A binder for this site has to satisfy a chemically mixed surface: aromatic and methionine side chains on the strands, bordered by loops bearing tyrosines and acidic groups. Covering the greasy parts without burying unpaired charges is the problem. The target was a surface-adhesin protein E-like domain-containing protein from Burkholderiaceae, and the binder was a nanobody. All structures and binding changes here were computed, and none was measured in the lab.

Target sequence: MKRSALAGAMLAFMINGACAANWTTLIEGSTTAVYVDTSSVVHDKNLTRTRVRVVFGDPQPYSAPFPTKSMVSLWSFNCADKTWSMGETTMVGTAPGEVSVSPEYPDDYDNVVPDSMQKLVMDYVCKKS

Starting nanobody: EVQLVESGGGLVQTGDSLRLSCAASGSSFNPFSMAWFRQAPGKQRELVARVWFVFSPSYADFAKVRFTISRDTAKQTVYLQMSSLRPEDTAVYYCAVRTIYYDYWGQGTQVTVSS

Modelled complex:
Amino acid sequence: MKRSALAGAMLAFMINGACAANWTTLIEGSTTAVYVDTSSVVHDKNLTRTRVRVVFGDPQPYSAPFPTKSMVSLWSFNCADKTWSMGETTMVGTAPGEVSVSPEYPDDYDNVVPDSMQKLVMDYVCKKS
Amino acid sequence: EVQLVESGGGLVQTGDSLRLSCAASGSSFNPFSMAWFRQAPGKQRELVARVWFVFSPSYADFAKVRFTISRDTAKQTVYLQMSSLRPEDTAVYYCAVRTIYYDYWGQGTQVTVSS
Repeated sequence: MKRSALAGAMLAFMINGACAANWTTLIEGSTTAVYVDTSSVVHDKNLTRTRVRVVFGDPQPYSAPFPTKSMVSLWSFNCADKTWSMGETTMVGTAPGEVSVSPEYPDDYDNVVPDSMQKLVMDYVCKKS
Repeated sequence: EVQLVESGGGLVQTGDSLRLSCAASGSSFNPFSMAWFRQAPGKQRELVARVWFVFSPSYADFAKVRFTISRDTAKQTVYLQMSSLRPEDTAVYYCAVRTIYYDYWGQGTQVTVSS
């Protein structure tokens, strides 16, 4: 239903939109840059959640209806188990209006892979928990 | 609607290799993740491997040395390359795909590894 799409976007932005983001750089390389919004870090029961921005040097052919240049995603970590889940994600292309938003996927926690973006972010946010 | 069709299973001997394929059919879709699960008789279904977006694939401990997940986004296909197969790898292997709206599961393909 066309009306329901507006409600979802409004709720997400209203909850966190009043706080200015504080993007901290974790990596800025030629192929990938990764940032964490440290003002968004929250503990929710046994999980640590944070917004993560990823910018690709080359747009990635991916799940959006356009190649993705950057994304902001809500990642959840179980710091004890060293697992992670990908939450609501906004994907942005290279042309105006190329924006797509995914819902949250809270049930799928996967092992954090060594030498990965997830490992980098987990090490940062779990040390501060 | 999307249907997932696994193929490549069969009866093999210990030490053999198999490559499983999972092809999406039906309407076009844009997956967020693609995964392989397996279920042995009398056991719970367990994750073998998953890939989200372009991020590095995750593997279960039993799989991370011997199995490789890969994808061909142009063909809407995910693969599981299995090597050094052992009798304990005997299971029905399921392909699973997550989109922004739905989770899809294949019907499974049997892999049987004899000693």

Numbering runs sequentially along each chain, not by an antibody scheme. Mutations were always in the binder, each made on the incumbent, the best design up to that point.

## Trial 1: F55I

Phe55, in CDR2, sat among the target's Met71, Trp75, Met86, Met117 and Gln118. F55I was predicted to disfavor binding strongly. No reliable pose emerged, but a shorter, branched side chain probably could not fill this hydrophobic pocket.

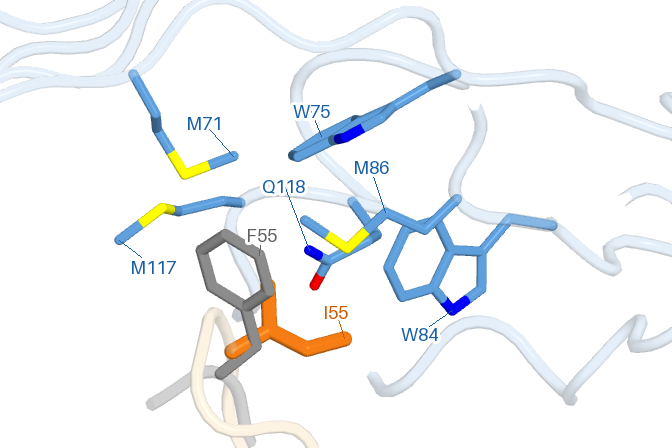
F55I overlaid on the earlier pose near Met71, Trp75 and Met117, with old side chain gray, new orange and target residues blue. Each close-up shows one of several predicted models, with close polar atoms joined by dashes; some don't hold up in repeat predictions, and the text doesn't count them.

## Trial 2: V54Y

Val54, in CDR2, rested against the target's Phe56, Gln60 and Tyr62. For V54Y, predicted affinity fell relative to the incumbent. The variant could not be placed with confidence; tyrosine may have been too large for the space.

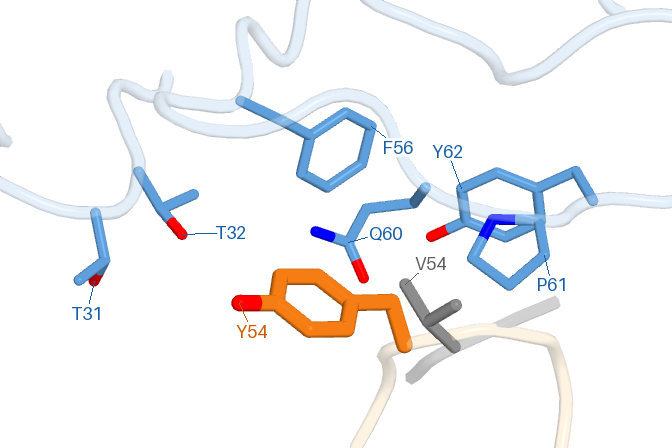
V54Y with target Phe56, Gln60 and Tyr62.

## Trial 3: N30H/F32L

In CDR1, Asn30 touched the target's Ser63, while Phe32 met Ser63, Met91, Ser102 and Tyr105. In the N30H/F32L variant the modelled hold was stronger, and it became the incumbent. His30 spread across Ser63, Ala64 and Pro65 and hydrogen-bonded to the Ala64 backbone, while Leu32 kept Met91 and Ser102. Better loop coverage may have helped, but neither mutation was tested alone.

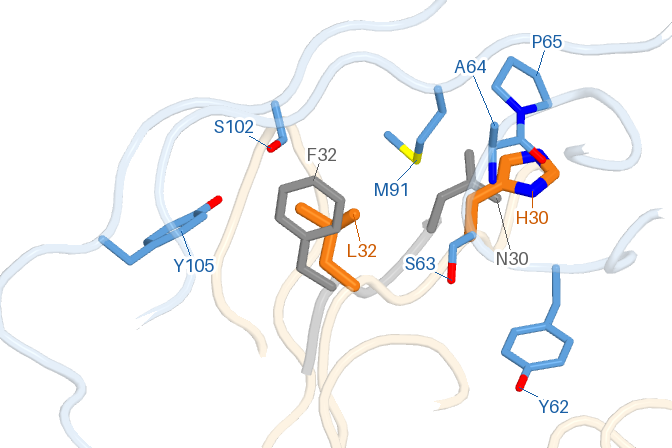
N30H/F32L with target Ser63, Ala64, Pro65 and Met91.

## Trial 4: R50L/F55W

In CDR2, Arg50 lay against the target's Asp108 and formed a salt bridge with Asp110; Phe55 occupied its pocket, now including Trp84. For R50L/F55W, binding was expected to fall sharply. The pose changed, with Leu50 on the target's Pro61 and Trp55 only grazing Trp84 and Met86. The lost charge, the larger ring or both could have been responsible.

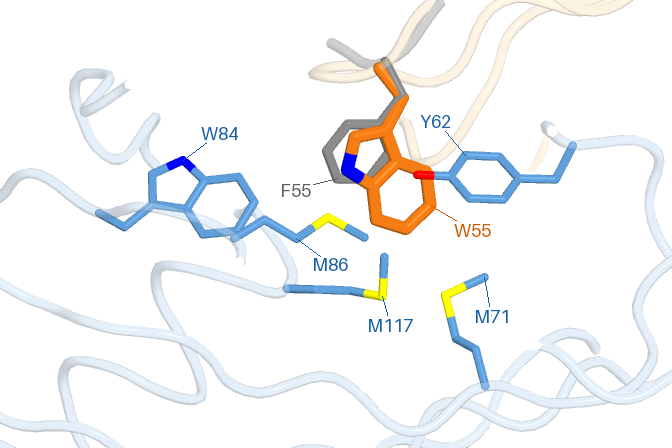
F55W near target Trp84 and Met86, with the old binder overlaid on the new pose.

## Trial 5: F53L/R98F

Phe53, in CDR2, contacted the target's Phe56, Ser63, Thr68 and Met71, its backbone bonding to Tyr62. Arg98, in CDR3, lay on Tyr105 and paired with Asp108. Predicted binding after F53L/R98F deteriorated greatly. No dependable pose remained, and the loss of a ring could not be separated from that of a charge.

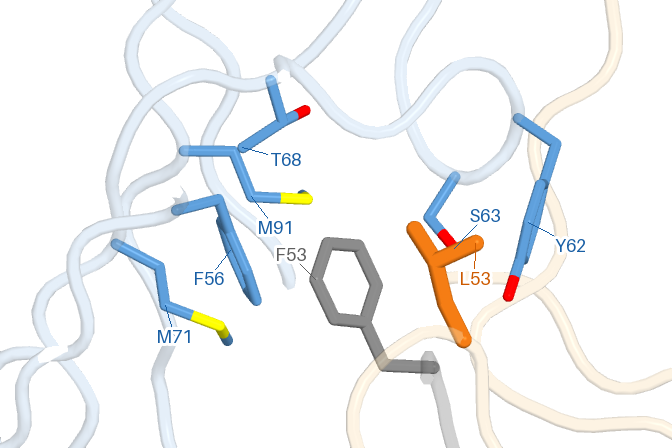
F53L overlaid on the earlier pose near target Phe56, Tyr62 and Met71.

## Trial 6: H30V

His30 covered the target's Ser63 to Pro65 and bonded to the Ala64 backbone. H30V was predicted to disfavor binding. Valine touched the same residues without the hydrogen bond, and its small, branched shape may have fitted the loop less well than a flat ring.

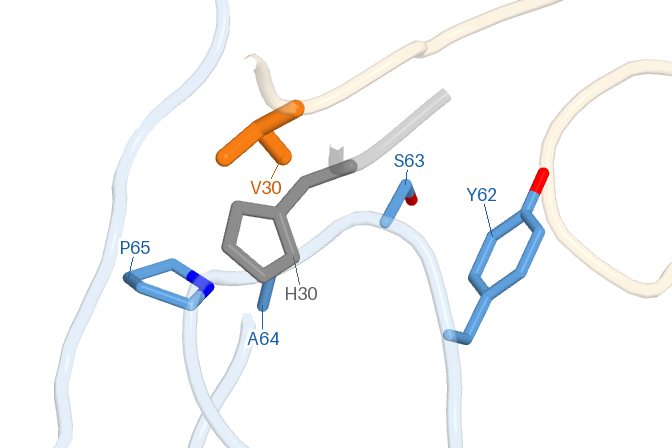
H30V with target Ser63, Ala64 and Pro65.

## Trial 7: Y102G

The binder's Tyr102, in CDR3, had no lasting contact with the target. For Y102G, predicted affinity rose, making it the incumbent. Gly102 only brushed the target's Tyr105, and Phe53 gained contact with Met91. These contacts explained little; removing a bulky ring perhaps let CDR3 settle.

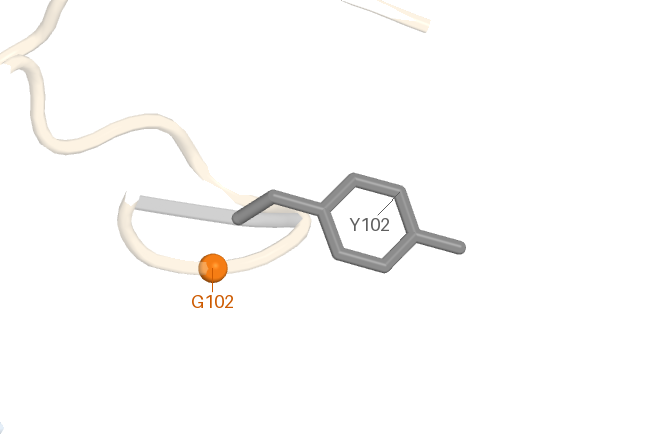
Y102G, with no target residue near enough to draw.

## Trial 8: R98K

Arg98 still rested on the target's Tyr105 and paired with Asp108. In the R98K variant the modelled hold was essentially unchanged, and arginine stayed. Lysine reproduced both interactions, suggesting that a long, positive side chain sufficed at this stage.

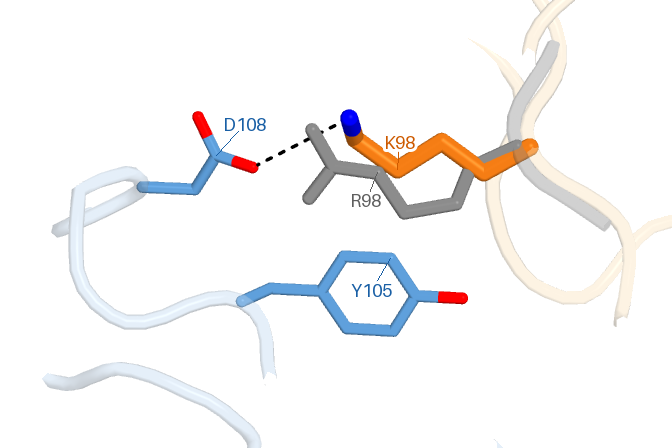
R98K with target Tyr105 and Asp108.

## Trial 9: D103Y

Asp103, in CDR3, skimmed the target's Tyr105. For D103Y, binding was expected to rise, and the mutation joined the incumbent. Tyr103 packed against Tyr105 and Asp108, while Leu32 reached Ser63 and Met86 and framework Leu47 reached Asp110. Replacing a negative charge near an acidic loop with an aromatic surface plausibly eased repulsion and improved packing.

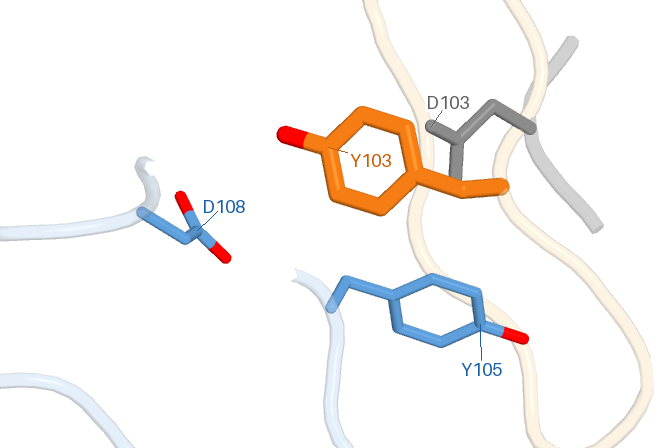
D103Y with target Tyr105 and Asp108.

## Trial 10: R98T

In the new incumbent, Arg98 lay on the target's Tyr105 and hydrogen-bonded to Ser102 and the backbones of Met86, Gly87 and Pro103. Predicted binding after R98T deteriorated severely. Threonine kept only the Tyr105 contact, presumably being too short to reach the polar partners.

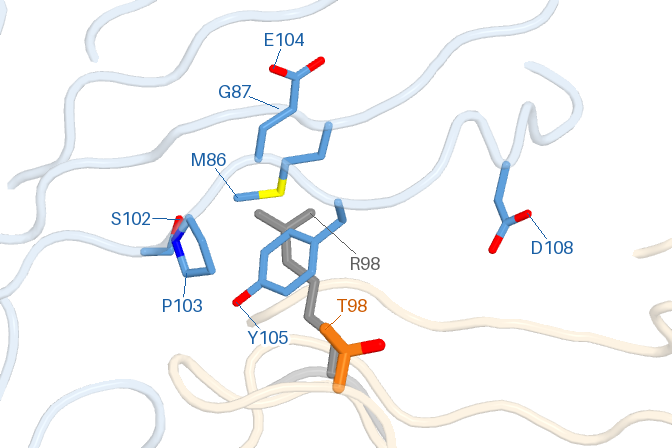
R98T with target Met86, Gly87, Ser102, Pro103 and Tyr105.

## Trial 11: G102Q

Gly102 now made a backbone hydrogen bond to the target's Tyr105. G102Q had a neutral predicted influence on binding, so glycine remained. The bond survived, as suits a main-chain interaction. Tyr101 added another to Tyr105, perhaps offsetting the bonds Arg98 lost to Ser102 and Pro103.

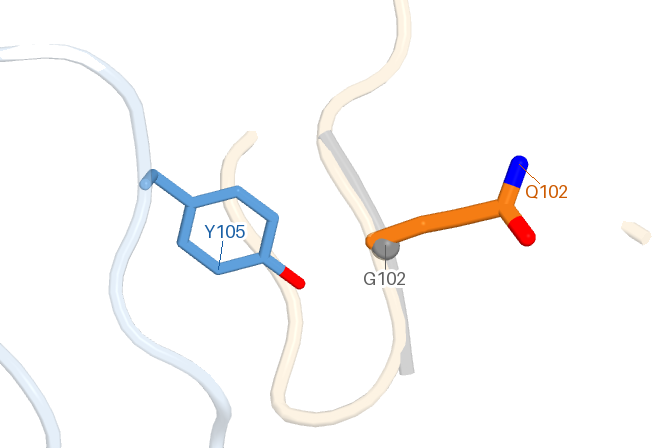
G102Q with target Tyr105.

## Trial 12: W52M

Trp52, in CDR2, leaned on the target's Trp84 and Met86. For W52M, predicted affinity stayed level, and the incumbent stood. Methionine kept only Met86, while Arg50 switched from Asp108 to Asp107. A flexible hydrophobic side chain apparently served about as well as the indole.

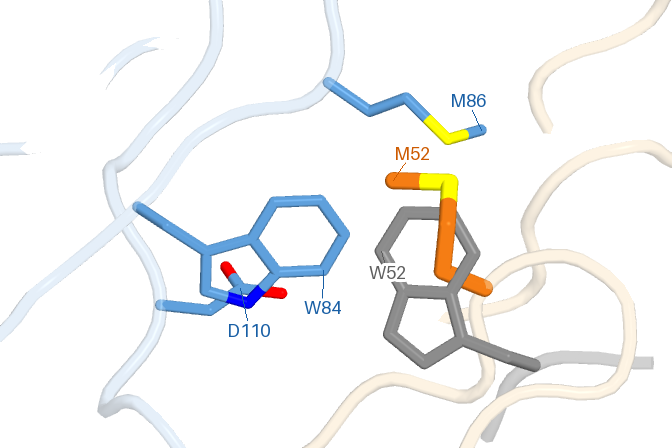
W52M with target Trp84, Met86 and Asp110.

## Trial 13: L32Q/Y101F

Leu32 packed against the target's Ser63, Met86 and Met91; Tyr101, in CDR3, lightly touched Pro65 and Tyr105. In the L32Q/Y101F variant the modelled hold was weaker. Gln32 made only glancing contacts, and Phe101 just brushed Tyr105. A polar amide may have suited the methionines poorly, though the lost Tyr101 hydroxyl could also have mattered.

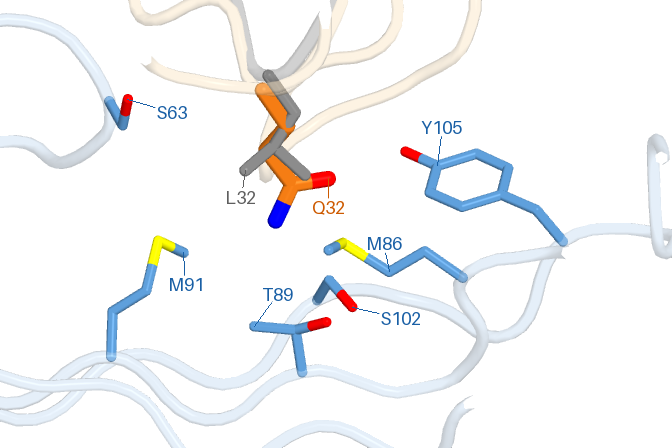
L32Q with target Ser63, Met86 and Met91.

## Trial 14: I100W

Ile100, in CDR3, nestled against the target's Ala64, Pro65 and Met91. For I100W, binding was expected to fall. Tryptophan extended to Ser100, Val101 and Ser102 and bonded to the Ser63 backbone, but the binder's His30, Pro31 and Leu32 all lost contact with Ser63. The larger ring seemed to gain its contacts by displacing CDR1.

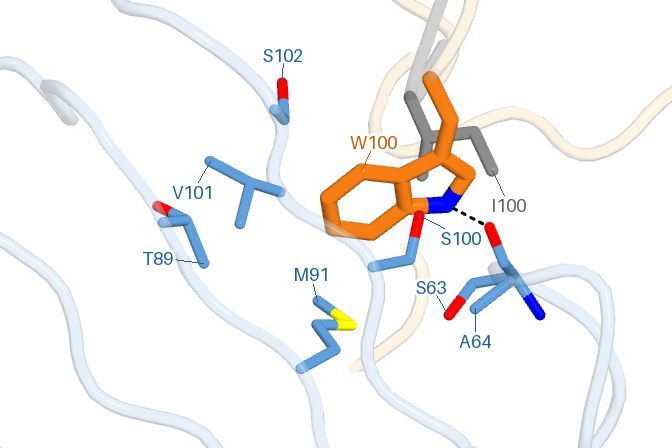
I100W with target Ser63, Ala64, Met91 and Val101.

## Trial 15: F55L

Phe55 was surrounded by the target's Met71, Trp75, Trp84, Met86 and Met117. Predicted binding after F55L deteriorated. Leucine stayed in the pocket and reached Gln118 but lost Met71 and Met86, suggesting that hydrophobicity could not replace the ring's breadth.

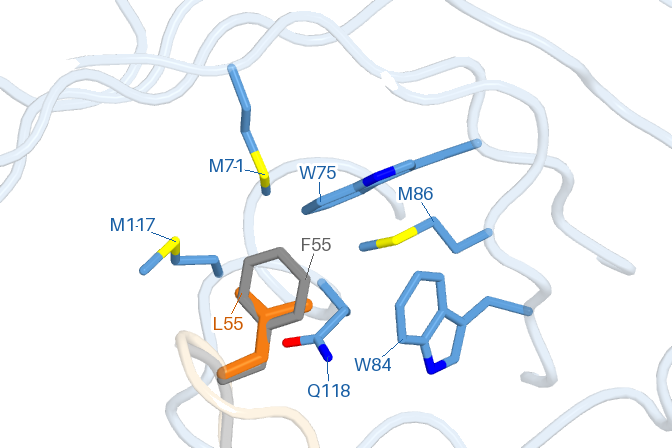
F55L with target Met71, Trp75, Trp84, Met86 and Met117.

## Trial 16: F55N

The incumbent's Phe55 had the same methionine and tryptophan neighbors. F55N was predicted to disfavor binding heavily. Asparagine hydrogen-bonded to the target's Gln118 but gave up the hydrophobic packing, probably a poor exchange in so nonpolar a pocket.

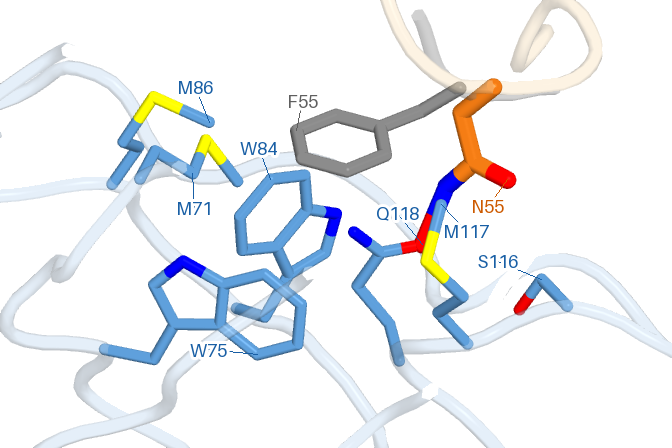
F55N with target Trp75, Trp84, Met117 and Gln118.

## Trial 17: H30Y

His30 lay along the target's Ser63, Ala64 and Pro65, bonded to the Ala64 backbone. For H30Y, predicted affinity stayed about level, and histidine was retained. Tyrosine preserved the packing without the bond. Read alongside H30V, this suggested that a flat ring mattered more than the hydrogen bond.

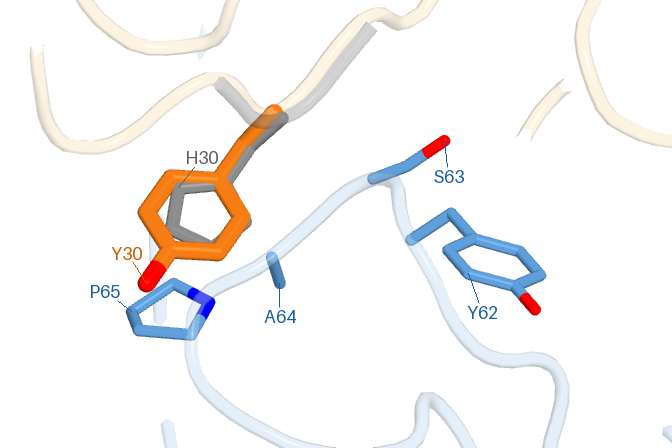
H30Y with target Ser63, Ala64 and Pro65.

## What this target wants

The best design carried N30H/F32L/Y102G/D103Y. It was predicted to bind far better than the starting nanobody, with a confidently modelled interface.

Final nanobody: EVQLVESGGGLVQTGDSLRLSCAASGSSFHPLSMAWFRQAPGKQRELVARVWFVFSPSYADFAKVRFTISRDTAKQTVYLQMSSLRPEDTAVYYCAVRTIYGYYWGQGTQVTVSS

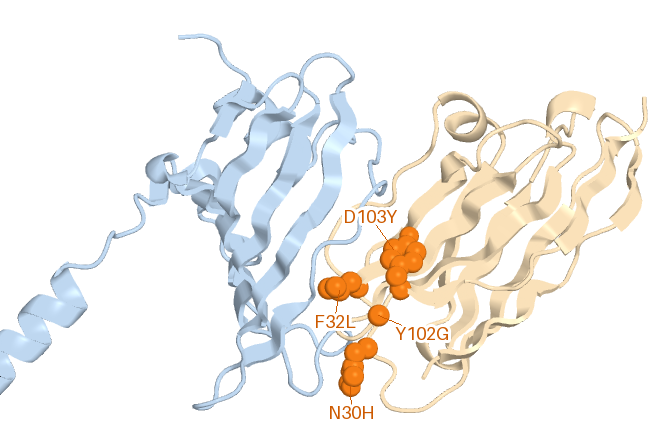
The final complex, with target pale blue, binder pale orange and side chains differing from the start as orange spheres.

The predictions favored phenylalanine at binder position 55, in the target's methionine and tryptophan pocket; aliphatic and polar replacements all fared worse. Nearby, they preferred compact valine to tyrosine at 54 and accepted tryptophan or methionine at 52.

Along the target's Ser63 to Pro65 loop and Met91, they favored a ring at binder position 30 and isoleucine over tryptophan at 100. Leucine at 32 suited the methionines, although it was never varied alone.

Toward the target's Tyr105 and acidic loop, they favored a long, positive side chain at binder position 98, tyrosine over aspartate at 103, and glycine or glutamine over tyrosine at 102. Arg50 paired with Asp108 and Asp110 and appeared worth keeping, though its role was not isolated. The changes to avoid, by these predictions, were shrinking 55 or 98 and adding bulk at 54 or 100.